The binder covers a largely hydrophobic surface of a MoaD/ThiS family protein from Planctomycetia, made of short strands, the loops around them and the stretch leading into the C-terminal tail. Several arginines and a lysine lie along its edges.

Target sequence: MIRIGFSSTRWKRTIMTQWQVTLEFSGPLQRAMQTRELTVTGTGPCTLASILAALLVAQPRAAQALAVPADSVATTLPPGLLVLRNRVLLPLKPETSVTPGERLTLMPMISGG

Starting binder, a 73-residue minibinder: QEEEEFEFESEEALEYYVDSFPPIFRKNMSEFDDIINGDKEEREEFFKDYDEEQISLVIDIYRELFRYWKRRQ

Structure prediction before any mutation:
Amino acid sequence: MIRIGFSSTRWKRTIMTQWQVTLEFSGPLQRAMQTRELTVTGTGPCTLASILAALLVAQPRAAQALAVPADSVATTLPPGLLVLRNRVLLPLKPETSVTPGERLTLMPMISGG
Amino acid sequence: QEEEEFEFESEEALEYYVDSFPPIFRKNMSEFDDIINGDKEEREEFFKDYDEEQISLVIDIYRELFRYWKRRQ
């Protein structure tokens, strides 16, 4: 084995740390986003906080639709948001882990005026 | 009675959703019961932006959260 410069293994690791997640929007969120789904990407840990931060970067109008300050998603998640993987409700906390490549459904909880 | 169901990933998840009930939604939960038990036209207007299957799912989730929250009061 020649130890000079690159290793092809290093390339694969760098690529494999990038994640993507497909978000399906439901109800008023679908109307506000003008689409049923959006794929977001990022690097580092794949958590609800990083996924929502990526959403806000990709679609800044999501901040108003989710009724959250754009700068708070890393510490708190939108109250009144249901987050589902298939039909399983995930803990609504920033550090909740998500497997890259998964599909999540975002459904606003019902709120009155 | 055997149909598709939802789950909470854990009891921790259930408690996070119940604890995310802000005090201002307590009024809406009372009105929510009136809407879901009311006539079909009122339900369809309230949920007009949702798909029919999503309406049923949201109602079932809200009922479970409300029942758990009331037990804890």

Nothing here was measured: both the structures and the outcomes come from prediction. Every substitution is made in the binder, and each round is compared with the parent sequence, meaning the best design up to that point.

## Round 1

Q: What does Tyr16Thr/Gln54Glu/Val58Leu do to the starting binder?

A: Computed binding goes up, and all three are carried forward. In the binder's first helix, Tyr16 lay against the target's Lys93; threonine also reaches Pro91 and Leu92 and hydrogen-bonds to the Leu92 backbone. In the third helix, Glu54 keeps glutamine's bond to target Ser26 and adds one to the Gly27 backbone, a good partner for a carboxylate. Leu58 touches target Ile110 but loses valine's contact with Met107. The added hydrogen bonds may explain the gain, though no substitution is tested alone.

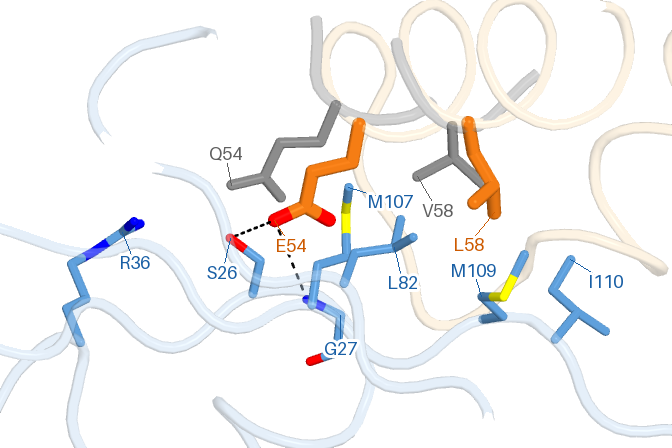
Gln54Glu and Val58Leu near target Ser26, Gly27, Met107 and Ile110, with old side chains gray, new ones orange and target residues blue. Here and below, any dashes link polar atoms that lie close in one sampled model; the description keeps to bonds found in a majority of the models.

## Round 2

Q: How does Glu12Gln/Glu42Pro fare?

A: It comes out ahead in the prediction and becomes the parent sequence. Binder position 12 gives up its salt bridge to target Lys93, and loop position 42 makes no lasting contact before or after, so these sites do not explain the gain. Proline may stiffen its loop. Elsewhere, binder Ser20 gains a backbone bond to target Gly80, and binder Ile24 and Phe32 settle against target Ile110.

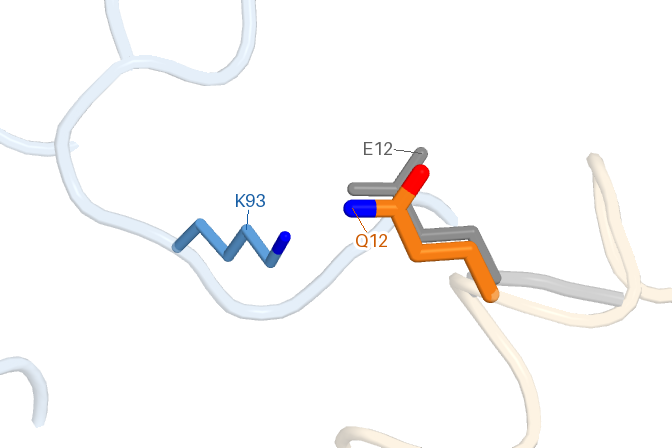
Glu12Gln beside the target's Lys93.

## Round 3

Q: What follows from Gln12Glu/Tyr17Leu?

A: The pair is predicted to be advantageous, and both are kept. Binder Glu12 recovers the salt bridge to target Lys93 and rests on Pro91. Tyr17 spanned a broad hydrophobic patch and bonded to the target backbone at Val83 and Leu90; leucine touches only target Leu82 and Leu92. The restored charge pair, a more comfortable fit for the smaller side chain, or both could be responsible.

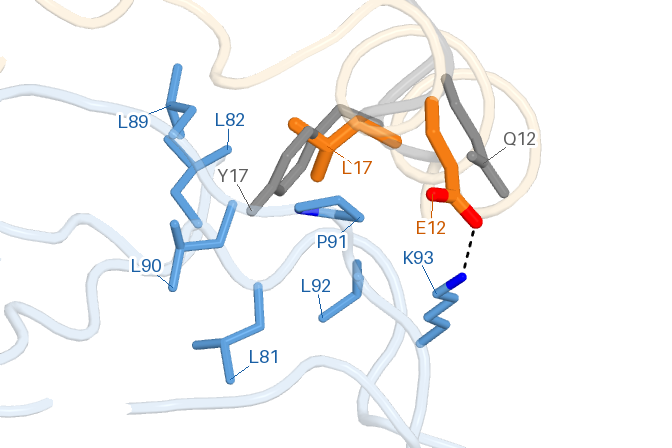
Tyr17Leu and Gln12Glu near target Leu82, Pro91, Leu92 and Lys93.

## Round 4

Q: What is the effect of Glu5Asp/Ser20Thr?

A: Computed binding goes down, so the parent sequence stays. Binder position 5 holds target Arg87 through a backbone hydrogen bond with either acid. At position 20, threonine adds contact with target Pro79 and still bonds to Gly80, but no longer backbone to backbone. Its branched side chain may disturb that close approach.

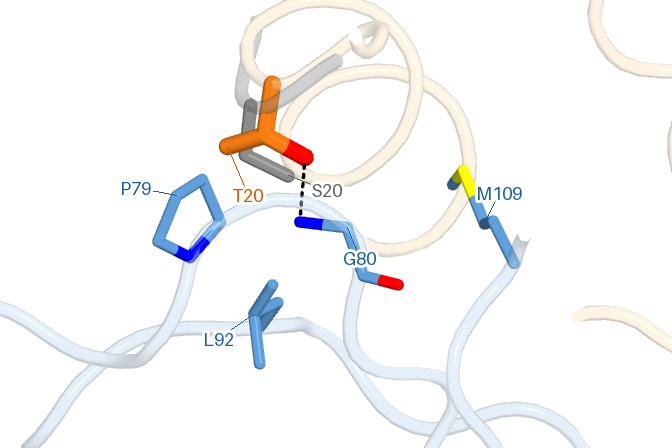
Ser20Thr beside target Pro79 and Gly80.

## Round 5

Q: How does Glu9His/Phe32Leu compare with the parent sequence?

A: It is predicted to be tolerated, with no clear change, and is not adopted. Binder Glu9 formed a salt bridge with target Arg85 and paired its backbone with Leu89. Histidine loses the bridge but still lies on target Val88 and bonds to the Leu89 backbone. Binder Leu32 meets target Ile110 as phenylalanine did. Binder Glu7 also loses its backbone bonds to the target, so neither these nor the bridge seem indispensable.

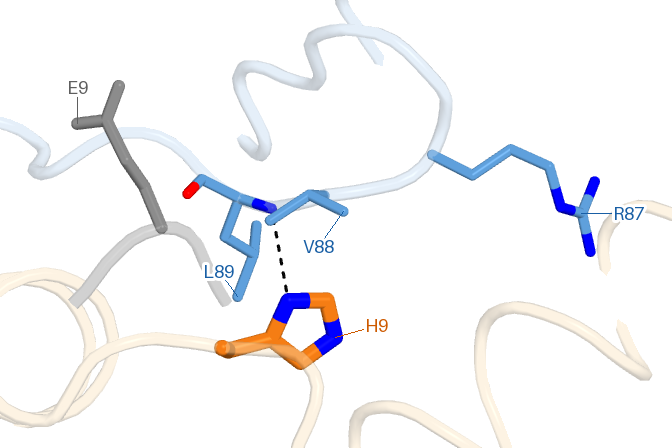
Glu9His near target Arg87, Val88 and Leu89, with the old binder laid onto the new pose.

## Round 6

Q: What happens with Glu45His/Tyr50Leu?

A: The design comes out behind in the prediction and is dropped. Binder position 45 only grazes the target's tail either way. Tyr50, in a binder loop, lay across target Gly27, Pro28, Met107, Ile110 and Ser111 and bonded to the backbone of Pro108 and Ile110. Leucine, with neither ring nor hydroxyl, makes only glancing contact, which is the likelier source of the loss.

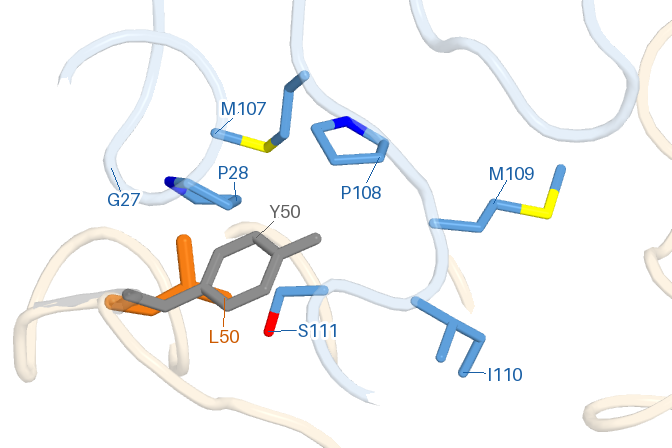
Tyr50Leu among target Gly27, Pro28, Met107, Pro108 and Ile110.

## Round 7

Q: How does the binder respond to Phe46Arg/Glu54Met?

A: Computed binding drops sharply, and neither is kept. Binder Arg46 still meets target Ile110 but loses phenylalanine's backbone bond to Ser111, and it brings a charge to a nonpolar contact. Met54 cannot reproduce glutamate's hydrogen bonds to target Ser26 and Gly27. Either change could be costly.

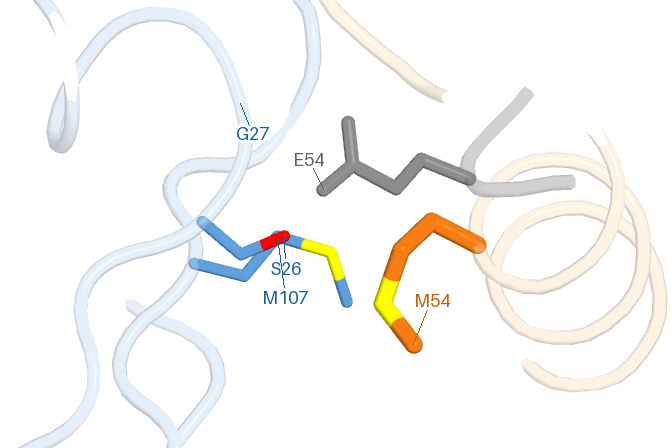
Glu54Met near target Ser26, Gly27 and Met107.

## Round 8

Q: Where does Phe8Ser/Leu17Val/Lys48Tyr leave the design?

A: It falls far behind in the prediction and is set aside. Binder Phe8 covered target Leu89, which the small, polar serine cannot do. Val17 keeps target Leu82 but exchanges Leu92 for Leu89, and Tyr48 loses lysine's backbone bond to target Ser111. Binder Glu7 and Glu9 also lose bonds, suggesting that the N-terminal segment loosens, though the blame cannot be divided.

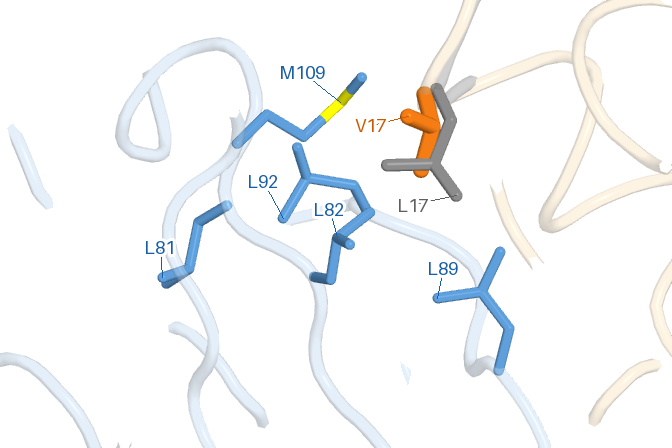
Leu17Val near target Leu82, Leu89 and Leu92.

## Round 9

Q: What does Glu12Asp/Phe46Trp bring?

A: The pair is predicted to be damaging and is not retained. Binder Asp12 preserves glutamate's contacts with target Pro91 and Lys93, including the salt bridge. Trp46 only brushes target Ile110 and loses the backbone bond to Ser111. The contacts point to position 46, where the larger ring may not fit.

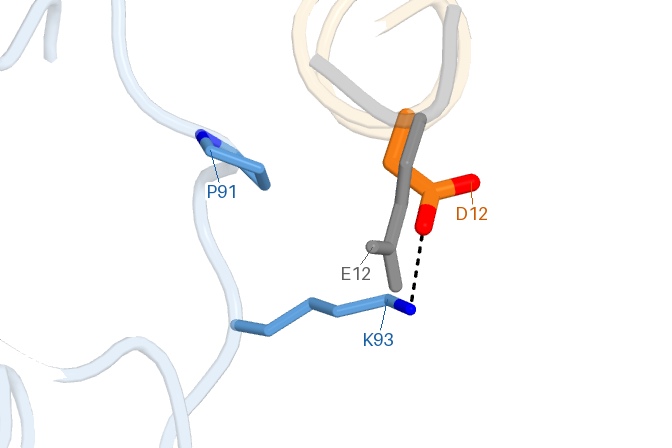
Glu12Asp beside target Pro91 and Lys93.

## Round 10

Q: What comes of Glu7His/Lys48Leu/Glu54Val?

A: Computed binding goes down, and the parent sequence stands. Binder His7 keeps the backbone pairing with target Arg87 and Leu89, which needs no particular side-chain group. Leu48 loses the bond to target Ser111, and nonpolar Val54 loses those to Ser26 and Gly27. Binder Tyr50 also lets go of target Ile110, so the cost probably arises at this end of the interface.

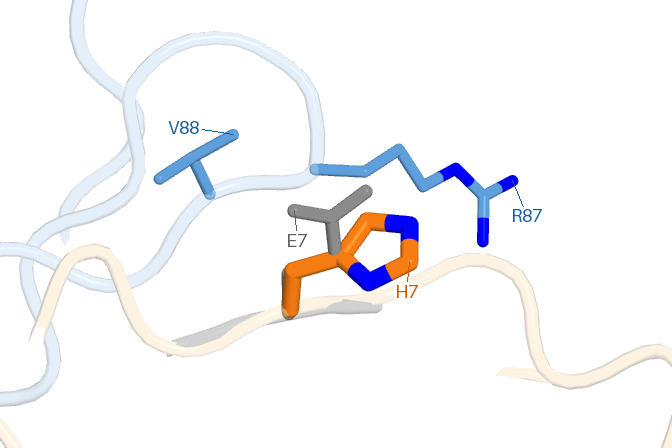
Glu7His beside target Arg87 and Val88.

## Round 11

Q: How does Glu4Met/Ala13Leu/Leu17Trp fare?

A: The prediction is that it is severely damaging, and it is discarded. Binder Met4 cannot form glutamate's salt bridge to target Arg87. Ala13 sat against target Leu90 and Pro91, whereas leucine merely skims Leu92. Trp17 adds target Leu81 and Met109 to its contacts, yet binder positions 7 and 9 lose their backbone pairing. The extra bulk on the first helix may push the binder out of place.

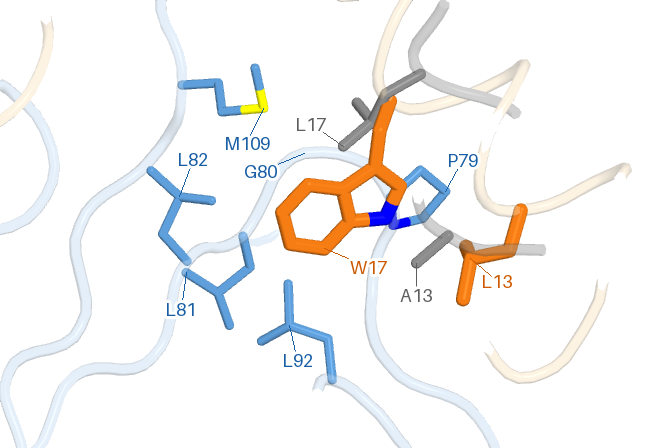
Leu17Trp and Ala13Leu near target Leu81, Leu82, Leu92 and Met109, with the old binder laid onto the new pose.

## Round 12

Q: What is the result of Glu9Lys/Glu45Gln/Tyr50Leu?

A: Computed binding goes down steeply, and none is carried forward. Binder Lys9 loses the salt bridge to target Arg85 and the backbone bond to Leu89, and nearby target arginines may repel it. Gln45 gives up only a faint contact. Of tyrosine's many target partners, Leu50 retains just Gly27. The loss exceeds that in round 6, which also had Tyr50Leu, hinting that the charge reversal adds to it.

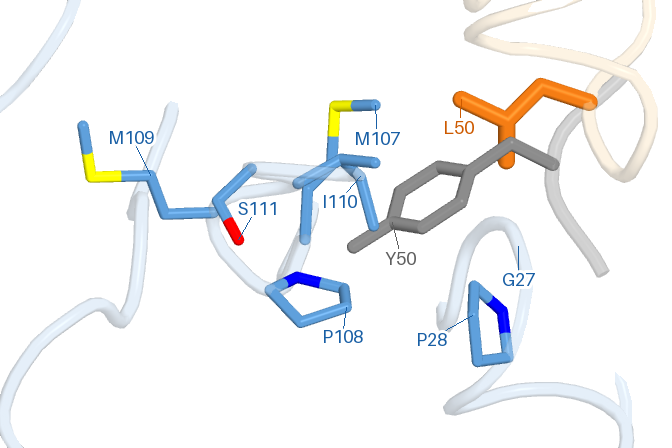
Tyr50Leu near target Gly27, Pro28, Met107 and Ile110.

## Round 13

Q: What does Glu7Phe/Leu58His do?

A: The design comes out well behind in the prediction and is passed over. Binder Phe7 keeps the backbone bond to target Leu89 but loses that to Arg87. In the parent sequence, Leu58 lies against target Met107 and Met109; histidine reaches only Met107. A polar ring probably suits these methionines poorly, although Phe7 may share the blame.

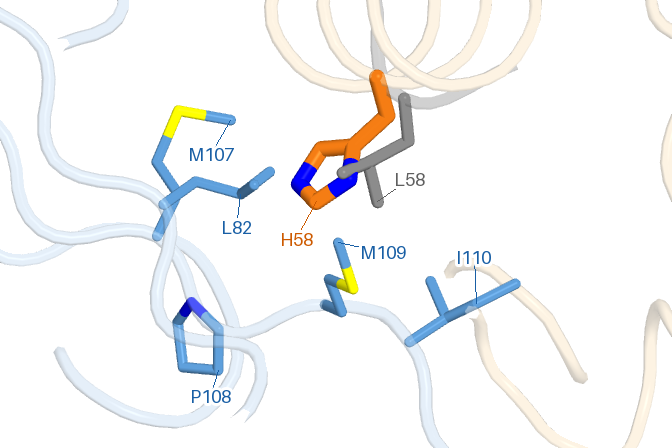
Leu58His near target Met107, Pro108, Met109 and Ile110.

## Round 14

Q: What is predicted for Glu4Pro/Phe47Asp?

A: Computed binding falls a long way, so the parent sequence is unchanged. Binder Pro4 loses the salt bridge to target Arg87. Phe47 only grazed target Ser111, and aspartate has no lasting contact. These local changes hardly explain so large a drop. Phe47 may support the binder's own fold, since binder Ser20, Pro22 and Ile24 also lose target contacts.

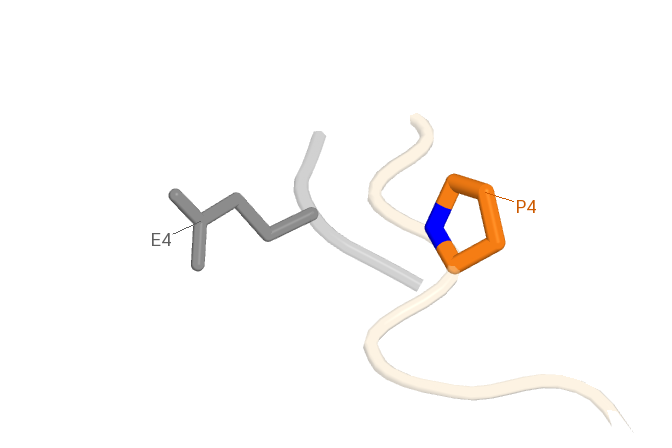
Glu4Pro, with the old binder laid onto the new pose and no target residue close enough to be drawn.

## Round 15

Q: How does Phe32Leu/Leu65Phe compare?

A: It is predicted to be damaging and is left out. Binder Leu32 again maintains contact with target Ile110, while Phe65 loses leucine's light touch on target Met109. Since Phe32Leu was part of a tolerated pair in round 5, suspicion falls on Phe65, which may crowd the binder's helices. The interface contacts alone do not settle it.

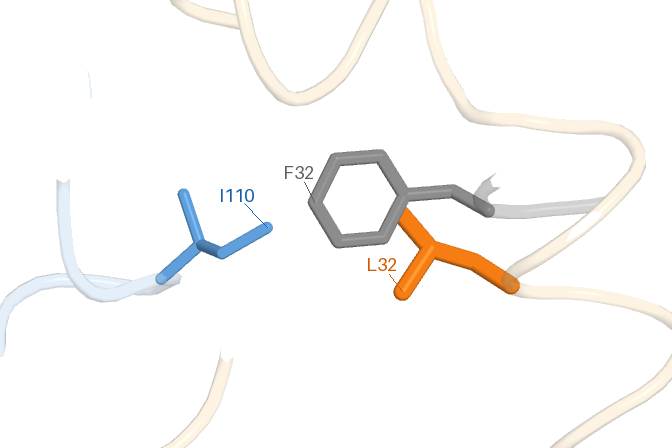
Phe32Leu beside the target's Ile110.

## Round 16

Q: What happens with Glu9Ile/Phe25Leu?

A: The design lands far behind in the prediction and is not kept. Binder Ile9 touches only target Leu89, without glutamate's salt bridge or the hydrogen bond to Leu89 that both glutamate and histidine supplied. Phe25, in the binder's second helix, rested on target Met109, whereas leucine just grazes Ile110. Weakening both regions together may account for the size of the loss.

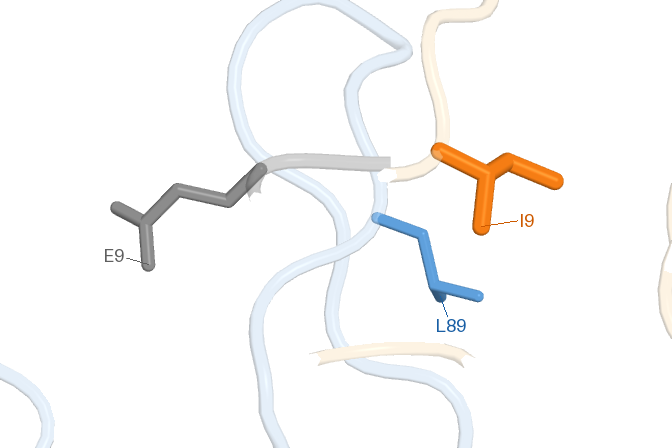
Glu9Ile beside target Leu89, with the old binder laid onto the new pose.

## What the target wants from a binder

The best design comes from round 3 and differs from the start by Tyr16Thr/Tyr17Leu/Glu42Pro/Gln54Glu/Val58Leu. Its computed binding is far better than the starting binder's, and its predicted interface is confident.

Final sequence: QEEEEFEFESEEALETLVDSFPPIFRKNMSEFDDIINGDKEPREEFFKDYDEEEISLLIDIYRELFRYWKRRQ

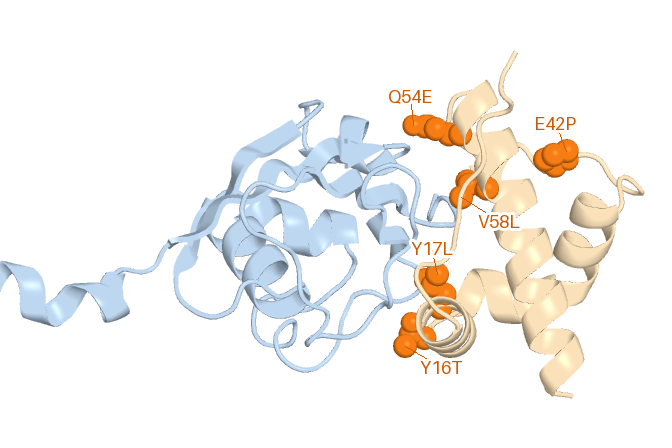
The whole final complex, with the target pale blue, the binder pale orange and side chains that differ from the start as orange spheres.

Most substitutions were tested in groups, so single-position preferences are inferences. Along target Arg85 to Lys93, the predictions favor an extended binder segment that pairs backbones through positions 7 and 9, with Phe8 covering target Leu89. Acids at binder positions 4, 9 and 12 complement target Arg87, Arg85 and Lys93, although histidine appears acceptable at 9. On the first helix, they favor compact residues: Ala13, Thr16, Leu17 and Ser20.

Around target Met107, Met109 and Ile110, the predictions favor hydrophobic binder side chains, including Phe25, Phe46, Leu58 and either phenylalanine or leucine at 32. Binder Tyr50 supplies both a broad ring and hydrogen bonding, while Glu54 satisfies target Ser26 and the Gly27 backbone.

The predictions argue against lysine or isoleucine at binder position 9, leucine at 50, nonpolar residues at 54, added bulk at 13, 17, 46 or 65, and polar or charged replacements at 8, 46, 47 and 58.